# Mutating a minibinder against a Pseudomonas DUF3077 protein

The target is a DUF3077 domain-containing protein from Pseudomonas.

Target sequence: MPTNADLMATPYTPNTLYMANPNADTEFLLADASETLGSATVMLNNHAAQVEGTHRKTLQGIAQVVMVAEMAVNRVLDRLVPTE

Starting binder: PPDPPEPTLRAVRRPRPDGSIATVLEYLVDGEPKGELEIADADDPEMERLIMGDPIIRAALIIAFAVLAQ

In silico complex, binder last:
């Protein structure tokens, strides 16, 4: 049996978004996710502007992770939009 | 499959062998740890409050873990 430390150190595993409805609901959920990620990026950068030192660097790093996730969501959304 | 498991985010203190403490966010799905992010290399309730006290930031981190842990 793996130890608790092993489980807590485990890297990311695949995650599956559960979908109850067709791909149209997927576009709606991803658009909502993109908006949430964008809002959080702004809020994280605003918090970073109010702090100094390692707190600021950490908040800026988290904002970058959130922004990368937003870009990934937007790329999936672009593939779900019908082509012209 | 049933309704999707609700992911959660929690802050924990992780002691290290040298006696120092890290403040870490754990991403859990259905009670199982699926990822983590260190937010401080000390016991840091201010950083925890800034991140966990904002529901938009928490929701965004849950989404980011779900997306980036693919």
């Amino acid at each position: 049996m793996p130890t608790n430390a092993d489980l807590m150190a485990t890297p990311y595993t695949p995650n599956t978004l559960y979908m109850a409805n067709p791909n149209a609901d997927t576009e709606f959920l991803l658009a909502d996710a993109s908006e949430t990620l964008g809002s959080a990026t702004v809020m994280l950068n605003n918090h970073a502007a109010q702090v100094e030192g390692t707190h600021r660097k950490t908040l800026q790093g988290i904002a970058q992770v959130v922004m990368v996730a937003e870009m990934a969501v937007n790329r999936v959304l672009d593939r779900l939009v019908p082509t012209e | 499959p049933p309704d999707p498991p609700e992911p959660t985010l929690r802050a924990v203190r992780r002691p290290r062998p040298d006696g120092s403490i890290a403040t870490v966010l754990e991403y859990l799905v259905d009670g199982e740890p699926k990822g983590e992010l260190e937010i401080a290399d000390a016991d840091d309730p201010e950083m925890e409050r800034l991140i966990m006290g904002d529901p938009i930031i928490r929701a965004a981190l849950i989404i980011a873990f779900a997306v980036l842990a693919q």

All structures and outcomes here come from computed predictions of the interface, not from measurements.

## Round 1: L68F

What does L68F do in the binder's second helix? It is predicted to be tolerated, scoring about level with the start, which remains the working design. Leu68 rests on target Ala69, and the larger phenylalanine also reaches target Val65 and Val68. That wider hydrophobic contact brings no clear gain by itself.

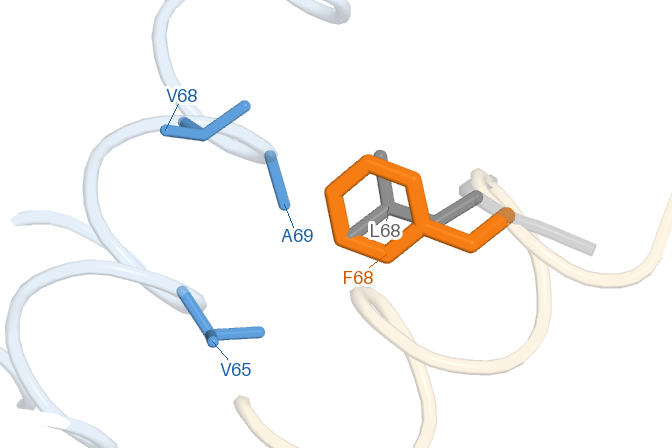
L68F beside target Val65, Val68 and Ala69, with the old binder overlaid on the new pose (old side chain gray, new orange, target residues blue). These views use one predicted model apiece and draw its polar contacts as dashes; the text goes by what most predictions agree on, which may be fewer bonds.

## Round 2: A59K

How does A59K, in the same helix, fare? It scores above the start and becomes the working design. Ala59 only grazes target Thr36, whereas lysine lies against it and forms a salt bridge with target Asp32. A long side chain ending in a complementary charge probably explains the gain.

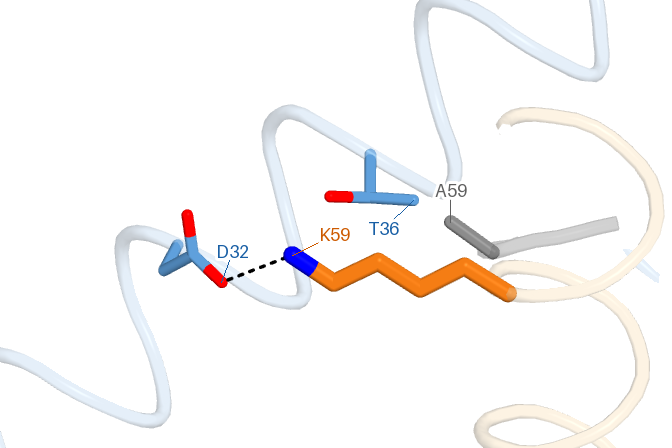
A59K with target Asp32 and Thr36.

## Round 3: P7R, M47L, L68F

What happens when P7R and M47L accompany L68F? The variant is predicted to bind more tightly, and all three are carried forward. Position 7, in the first strand, makes no lasting target contact either way. In the first helix, Leu47 covers target His55, Thr58 and Leu59, as methionine did. Phe68 again spans target Val65, Val68 and Ala69, while binder Val67 eases off Ala69. No single mutation can take the credit.

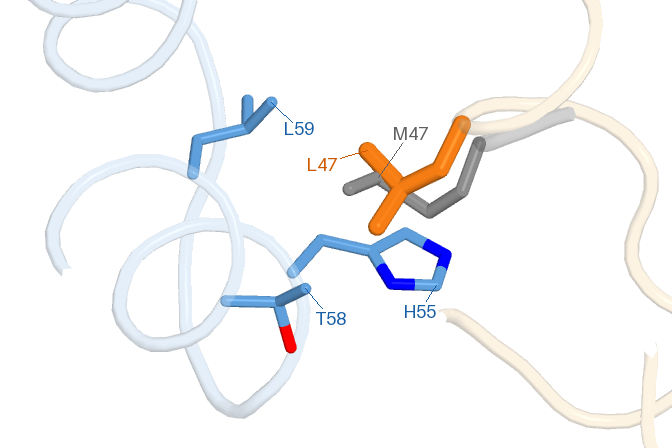
M47L with target His55, Thr58 and Leu59.

## Round 4: L50A, K59A, I63L, F68L

How do the helices take L50A, K59A, I63L and F68L? The set scores far below the working design and is dropped. Previously, Leu50 met target His47, and Ile63 met target Ala33, Thr36 and Leu37. The variant cannot be placed reliably, but it lacks both the salt-bridging lysine and the aromatic ring, so several losses may add up.

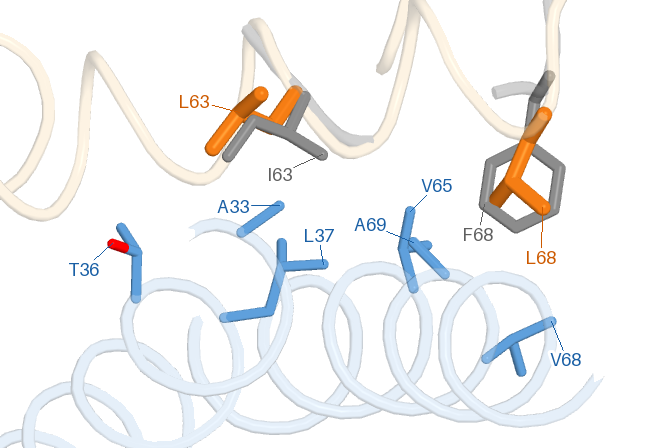
I63L and F68L with target Ala33, Thr36, Leu37, Val65, Val68 and Ala69.

## Round 5: I39L, D44N, D54E

What about I39L in the third strand, with D44N and D54E in loops? They are predicted to be severely damaging and are discarded. Asp44 had hydrogen-bonded to target His55, while Ile39 brushed target Thr58 and Ile62, and Asp54 brushed target Met43. Neutral asparagine may suit the histidine less, but the new binding geometry is too uncertain to tell.

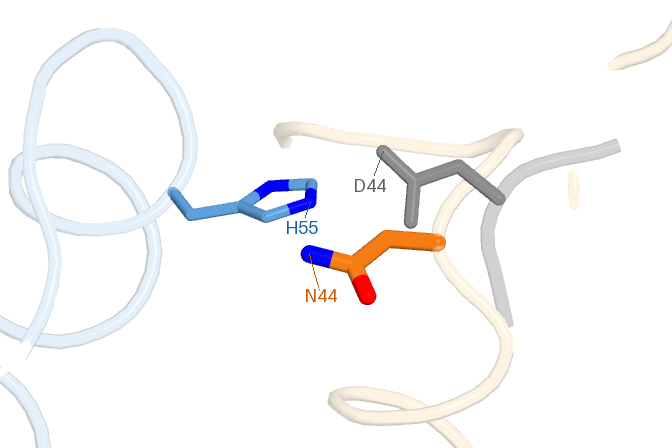
D44N near target His55, with the variant overlaid on the earlier pose.

## Round 6: E46K

Does E46K, a charge reversal in the first helix, matter? It scores far below the working design, which stands. Glu46 leaned on target His55; lysine meets target Val51 instead, and binder Ile51 gains contact with target Leu59. Leaving the histidine may be the cost.

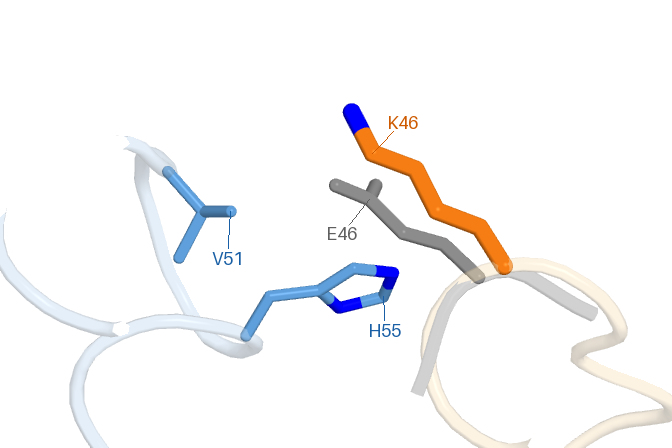
E46K with target Val51 and His55.

## Round 7: I21T, L47V, K59A, V67A

Where do I21T, L47V, K59A and V67A lead? The variant is predicted to bind much more weakly and is set aside. Ile21, in the second strand, had no persistent partner, and Val67 skimmed target Ala69, Ala72 and Val73. No dependable pose emerges, though losing the salt bridge and shortening the side chain facing target His55, Thr58 and Leu59 are plausible causes.

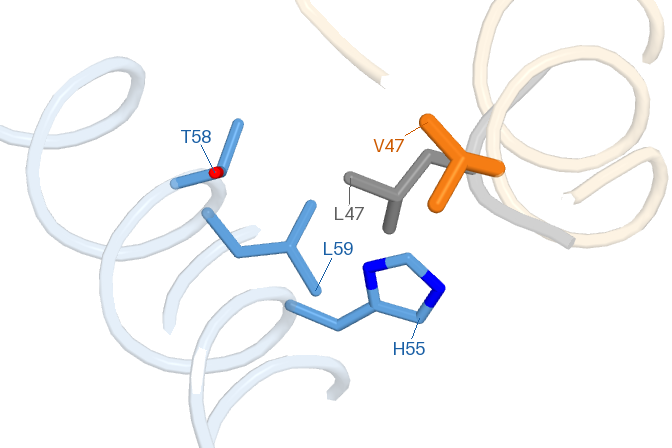
L47V near target His55, Thr58 and Leu59, superimposed on the earlier pose.

## Round 8: L47F, D54R, I56V

What comes of L47F, D54R and I56V? They score far below the working design and are not kept. The set enlarges Leu47, reverses a charge near target Met43, and trims Ile56, which sat against target Ala40 and Met43. Any of these could disturb the fit, and the uncertain placement cannot separate them.

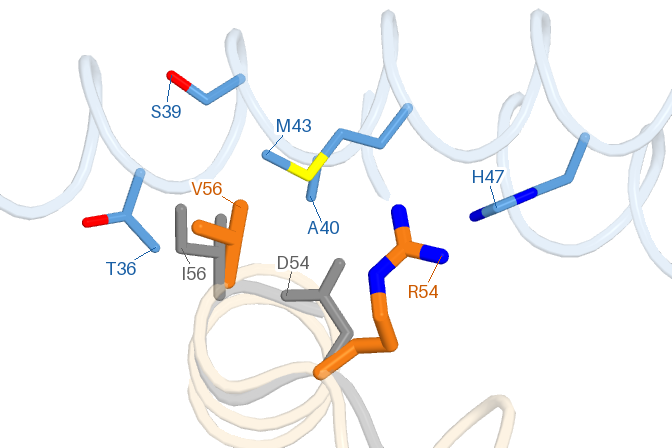
I56V and D54R near target Thr36, Ser39, Ala40, Met43 and His47, overlaid on the earlier pose.

## Round 9: D54N

And if D54N simply neutralizes that loop residue? It is predicted to bind more weakly, so Asp54 stays. Asparagine keeps the faint contact with target Met43 and adds one with His47. Binder Leu37 loses target Ile62, while binder Ile51 gains target Leu59 and Ile62, hinting at an indirect effect on packing.

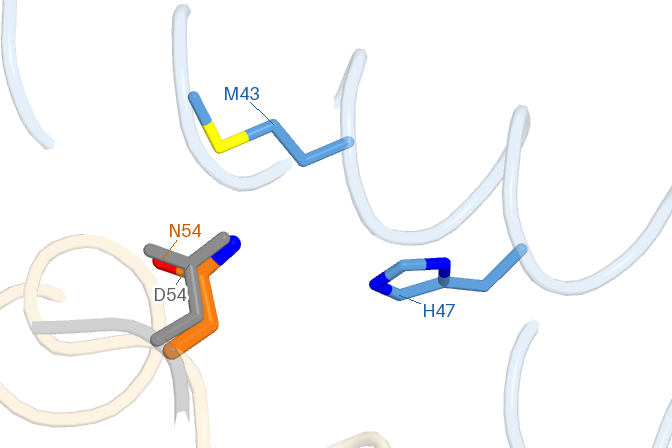
D54N with target Met43 and His47.

## Round 10: I39L, K59A, F68L

How does I39L combine with the reversions K59A and F68L? The trio is predicted to be highly damaging and is dropped. Its contacts cannot be read with confidence. The reversions remove the charge paired with target Asp32 and the ring over target Val65 and Val68, but the strand mutation could also contribute.

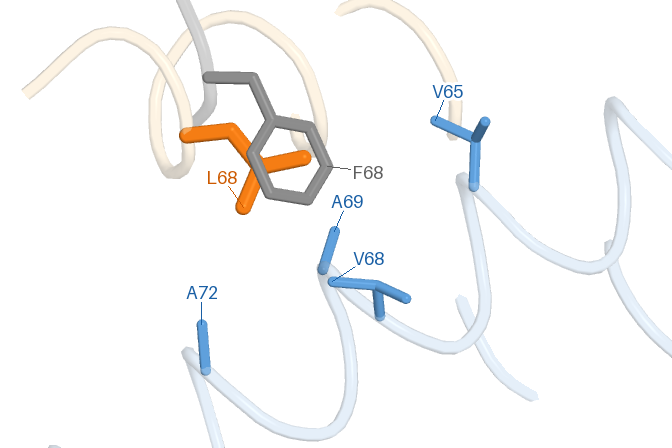
F68L with target Val65, Val68, Ala69 and Ala72.

## Round 11: P17E

What is the effect of P17E in a binder loop? It scores about the same, leaving the working design unchanged. Neither residue holds a contact with the target, which probably explains the indifference.

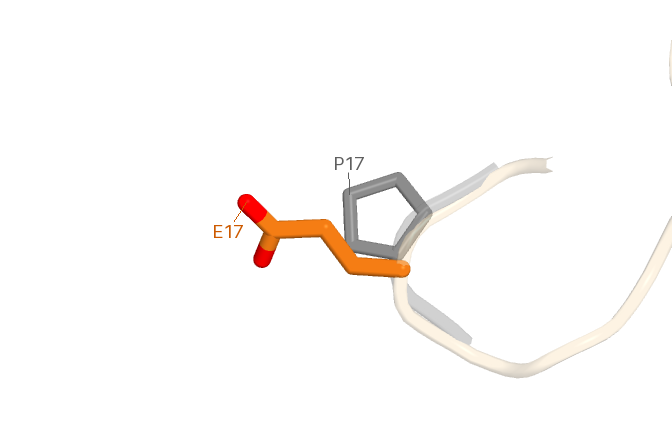
P17E, with no target residue close enough to draw.

## Round 12: I39V, L47K, F68E

How do I39V, L47K and F68E perform? They score far below the working design and are rejected. No trustworthy pose results. Lysine would face target Leu59, and glutamate the nonpolar patch around target Val65, so burying unpaired charges is a likely penalty. Shortening Ile39 may add to it.

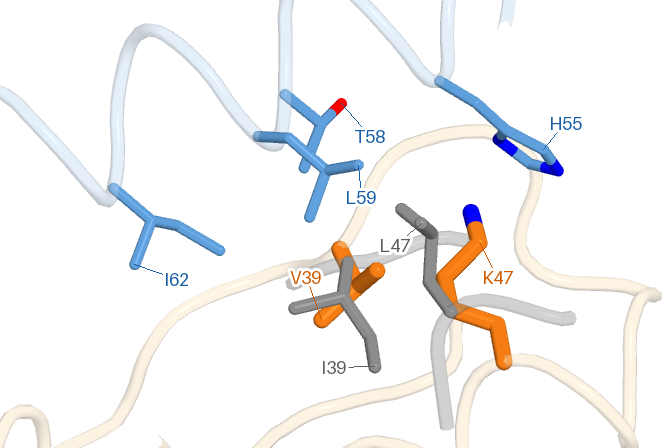
L47K and I39V near target His55, Thr58, Leu59 and Ile62, superimposed on the earlier pose.

## Round 13: L61Y

What does L61Y do in the second helix? It is predicted to weaken binding greatly, so leucine remains. Leu61 only lightly touches target Ile62 and Val66, yet tyrosine leaves the binder's placement uncertain. There may be no room for a bulky ring with a polar tip.

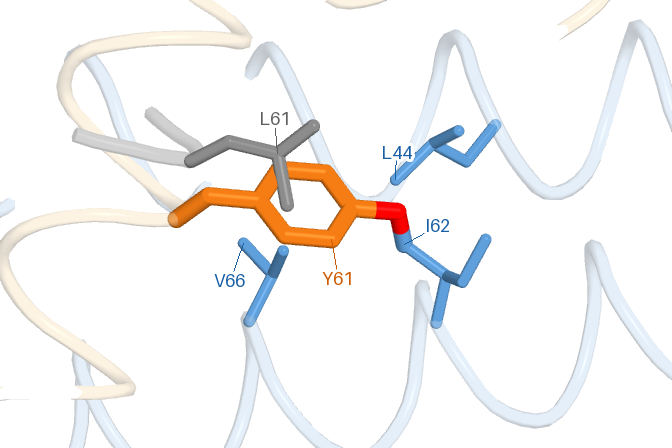
L61Y with target Leu44, Ile62 and Val66.

## Round 14: K34R

Does K34R in the third strand make a difference? It is predicted to be tolerated, with no clear gain, and is not adopted. Both side chains are positive, and neither consistently reaches the target.

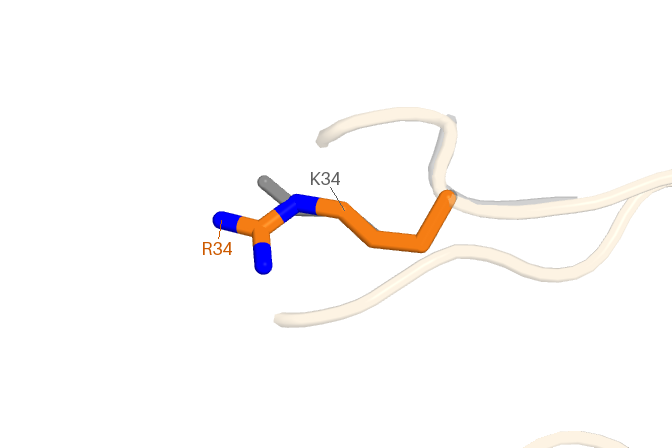
K34R, with no target residue near enough to show.

## Round 15: I39L

How does I39L behave alone? It scores far below the working design, so Ile39 stays. Both isomers just skim target Thr58 and Ile62, and the contacts do not explain the drop. Isoleucine's branching near the backbone may suit the strand better. This mutation could account for much of the loss in rounds 5 and 10.

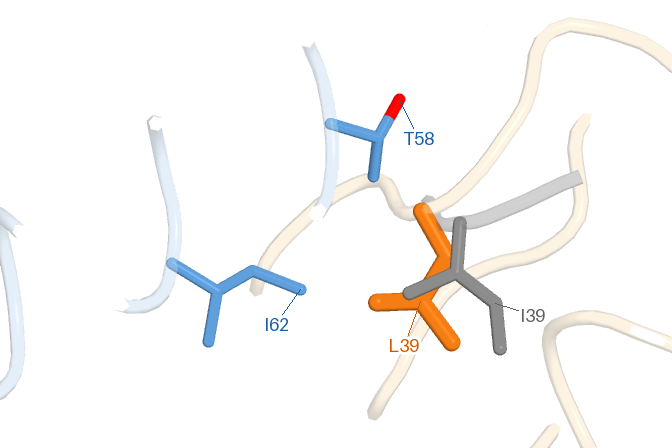
I39L with target Thr58 and Ile62.

## Round 16: L37M, D44L, F68M

What follows from L37M, D44L and F68M? The variant is predicted to bind far more weakly and is discarded. In the third strand, Met37 retains target Ile62, but Met68 holds only target Val65. Leu44, whose side chain cannot hydrogen-bond, leaves target His55 for target Leu7.

The binder also shifts: its Asp43 now hydrogen-bonds to target His55 and Thr58, while its Glu46 loses His55 and its Leu47 loses both. The new bonds apparently do not compensate.

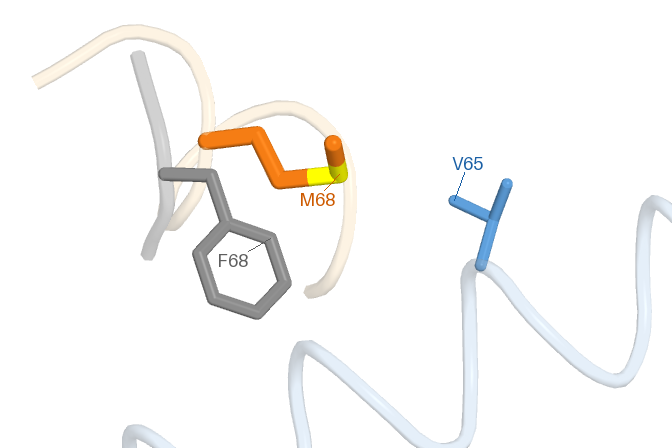
F68M near target Val65, with the old binder overlaid on the new pose.

## Round 17: S20T, I21E, E46K, L50I

What happens when S20T, I21E and L50I join E46K? The combination is predicted to be advantageous and becomes the working design. Positions 20 and 21, in the second strand, still lack stable target contacts. Ile50 keeps target His47 and adds target Leu59, which binder Ile51 also gains.

Unlike in round 6, Lys46 stays against target His55, suggesting that its effect depends on its surroundings. The added packing may help, but no mutation is isolated as the cause.

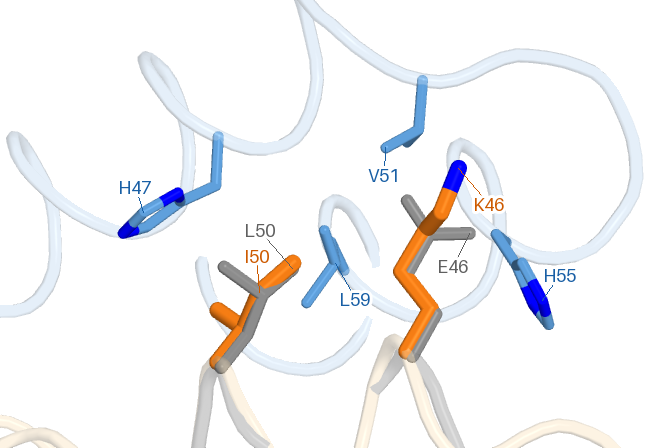
L50I and E46K with target His47, Val51, His55 and Leu59.

## Round 18: K46E, K59F, L61D

Where do K46E, K59F and L61D leave the design? They score far below the working design and are not retained. The complex is too uncertain to assign contacts. Phenylalanine cannot form a salt bridge with target Asp32, and aspartate would put a charge where Leu61 met target Ile62. Both seem likelier causes than Glu46, which earlier sat against target His55.

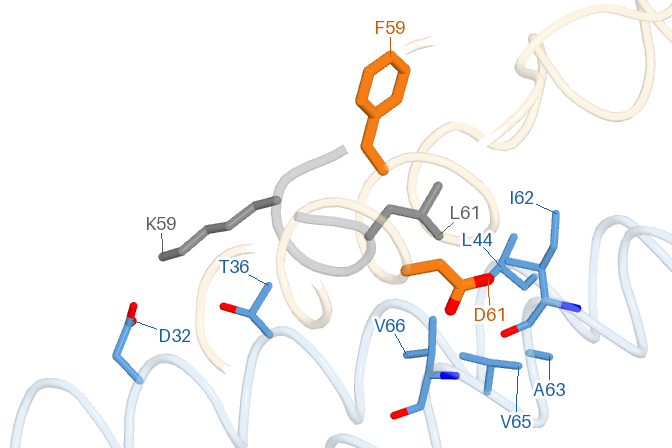
K59F and L61D near target Asp32, Thr36, Leu44, Ile62, Ala63, Val65 and Val66, overlaid on the earlier pose.

## What this target wants from a binder

The best design comes from round 17 and carries P7R, S20T, I21E, E46K, M47L, L50I, A59K and L68F. It scores far above the start, with a confidently predicted interface.

Final binder: PPDPPERTLRAVRRPRPDGTEATVLEYLVDGEPKGELEIADADDPKLERIIMGDPIIRKALIIAFAVFAQ

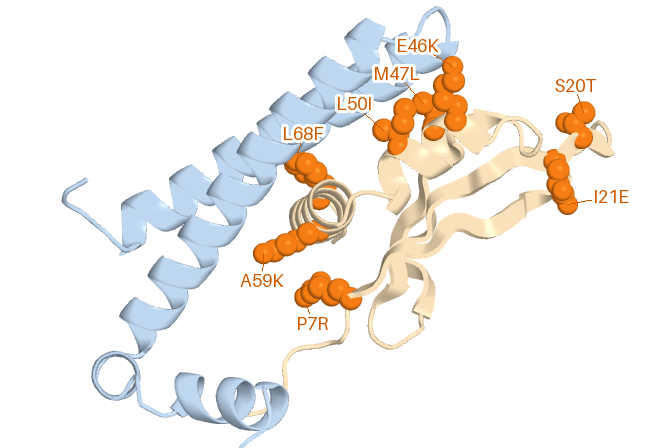
The final complex, with the target pale blue, the binder pale orange and side chains that differ from the start as orange spheres.

The predictions favor a broad hydrophobic face against the target's helices. From the binder's second helix, Ile56, Ile57, Ala60 and Ile63 cover the target surface from Ala33 to Leu44, while Leu61, Val67 and Phe68 cover target Ile62, Val65, Val68 and Ala69. From the first helix, the aliphatic Leu47, Ile50 and Ile51 converge on target Leu59, and binder Leu37 adds a strand contact with target Ile62.

Around that face, they favor specific polar partners. Binder Lys59, paired with target Asp32, is the only gain traced to a single mutation. Target His55 appears best served by a hydrogen bond from binder Asp44 and packing from positions 46 and 47.

The predictions argue against I39L, L61Y and D54N, each damaging alone despite only light target contact, and against E46K without its companion mutations. Charges at binder positions 47, 61 and 68 also look unfavorable, although that evidence comes only from combinations.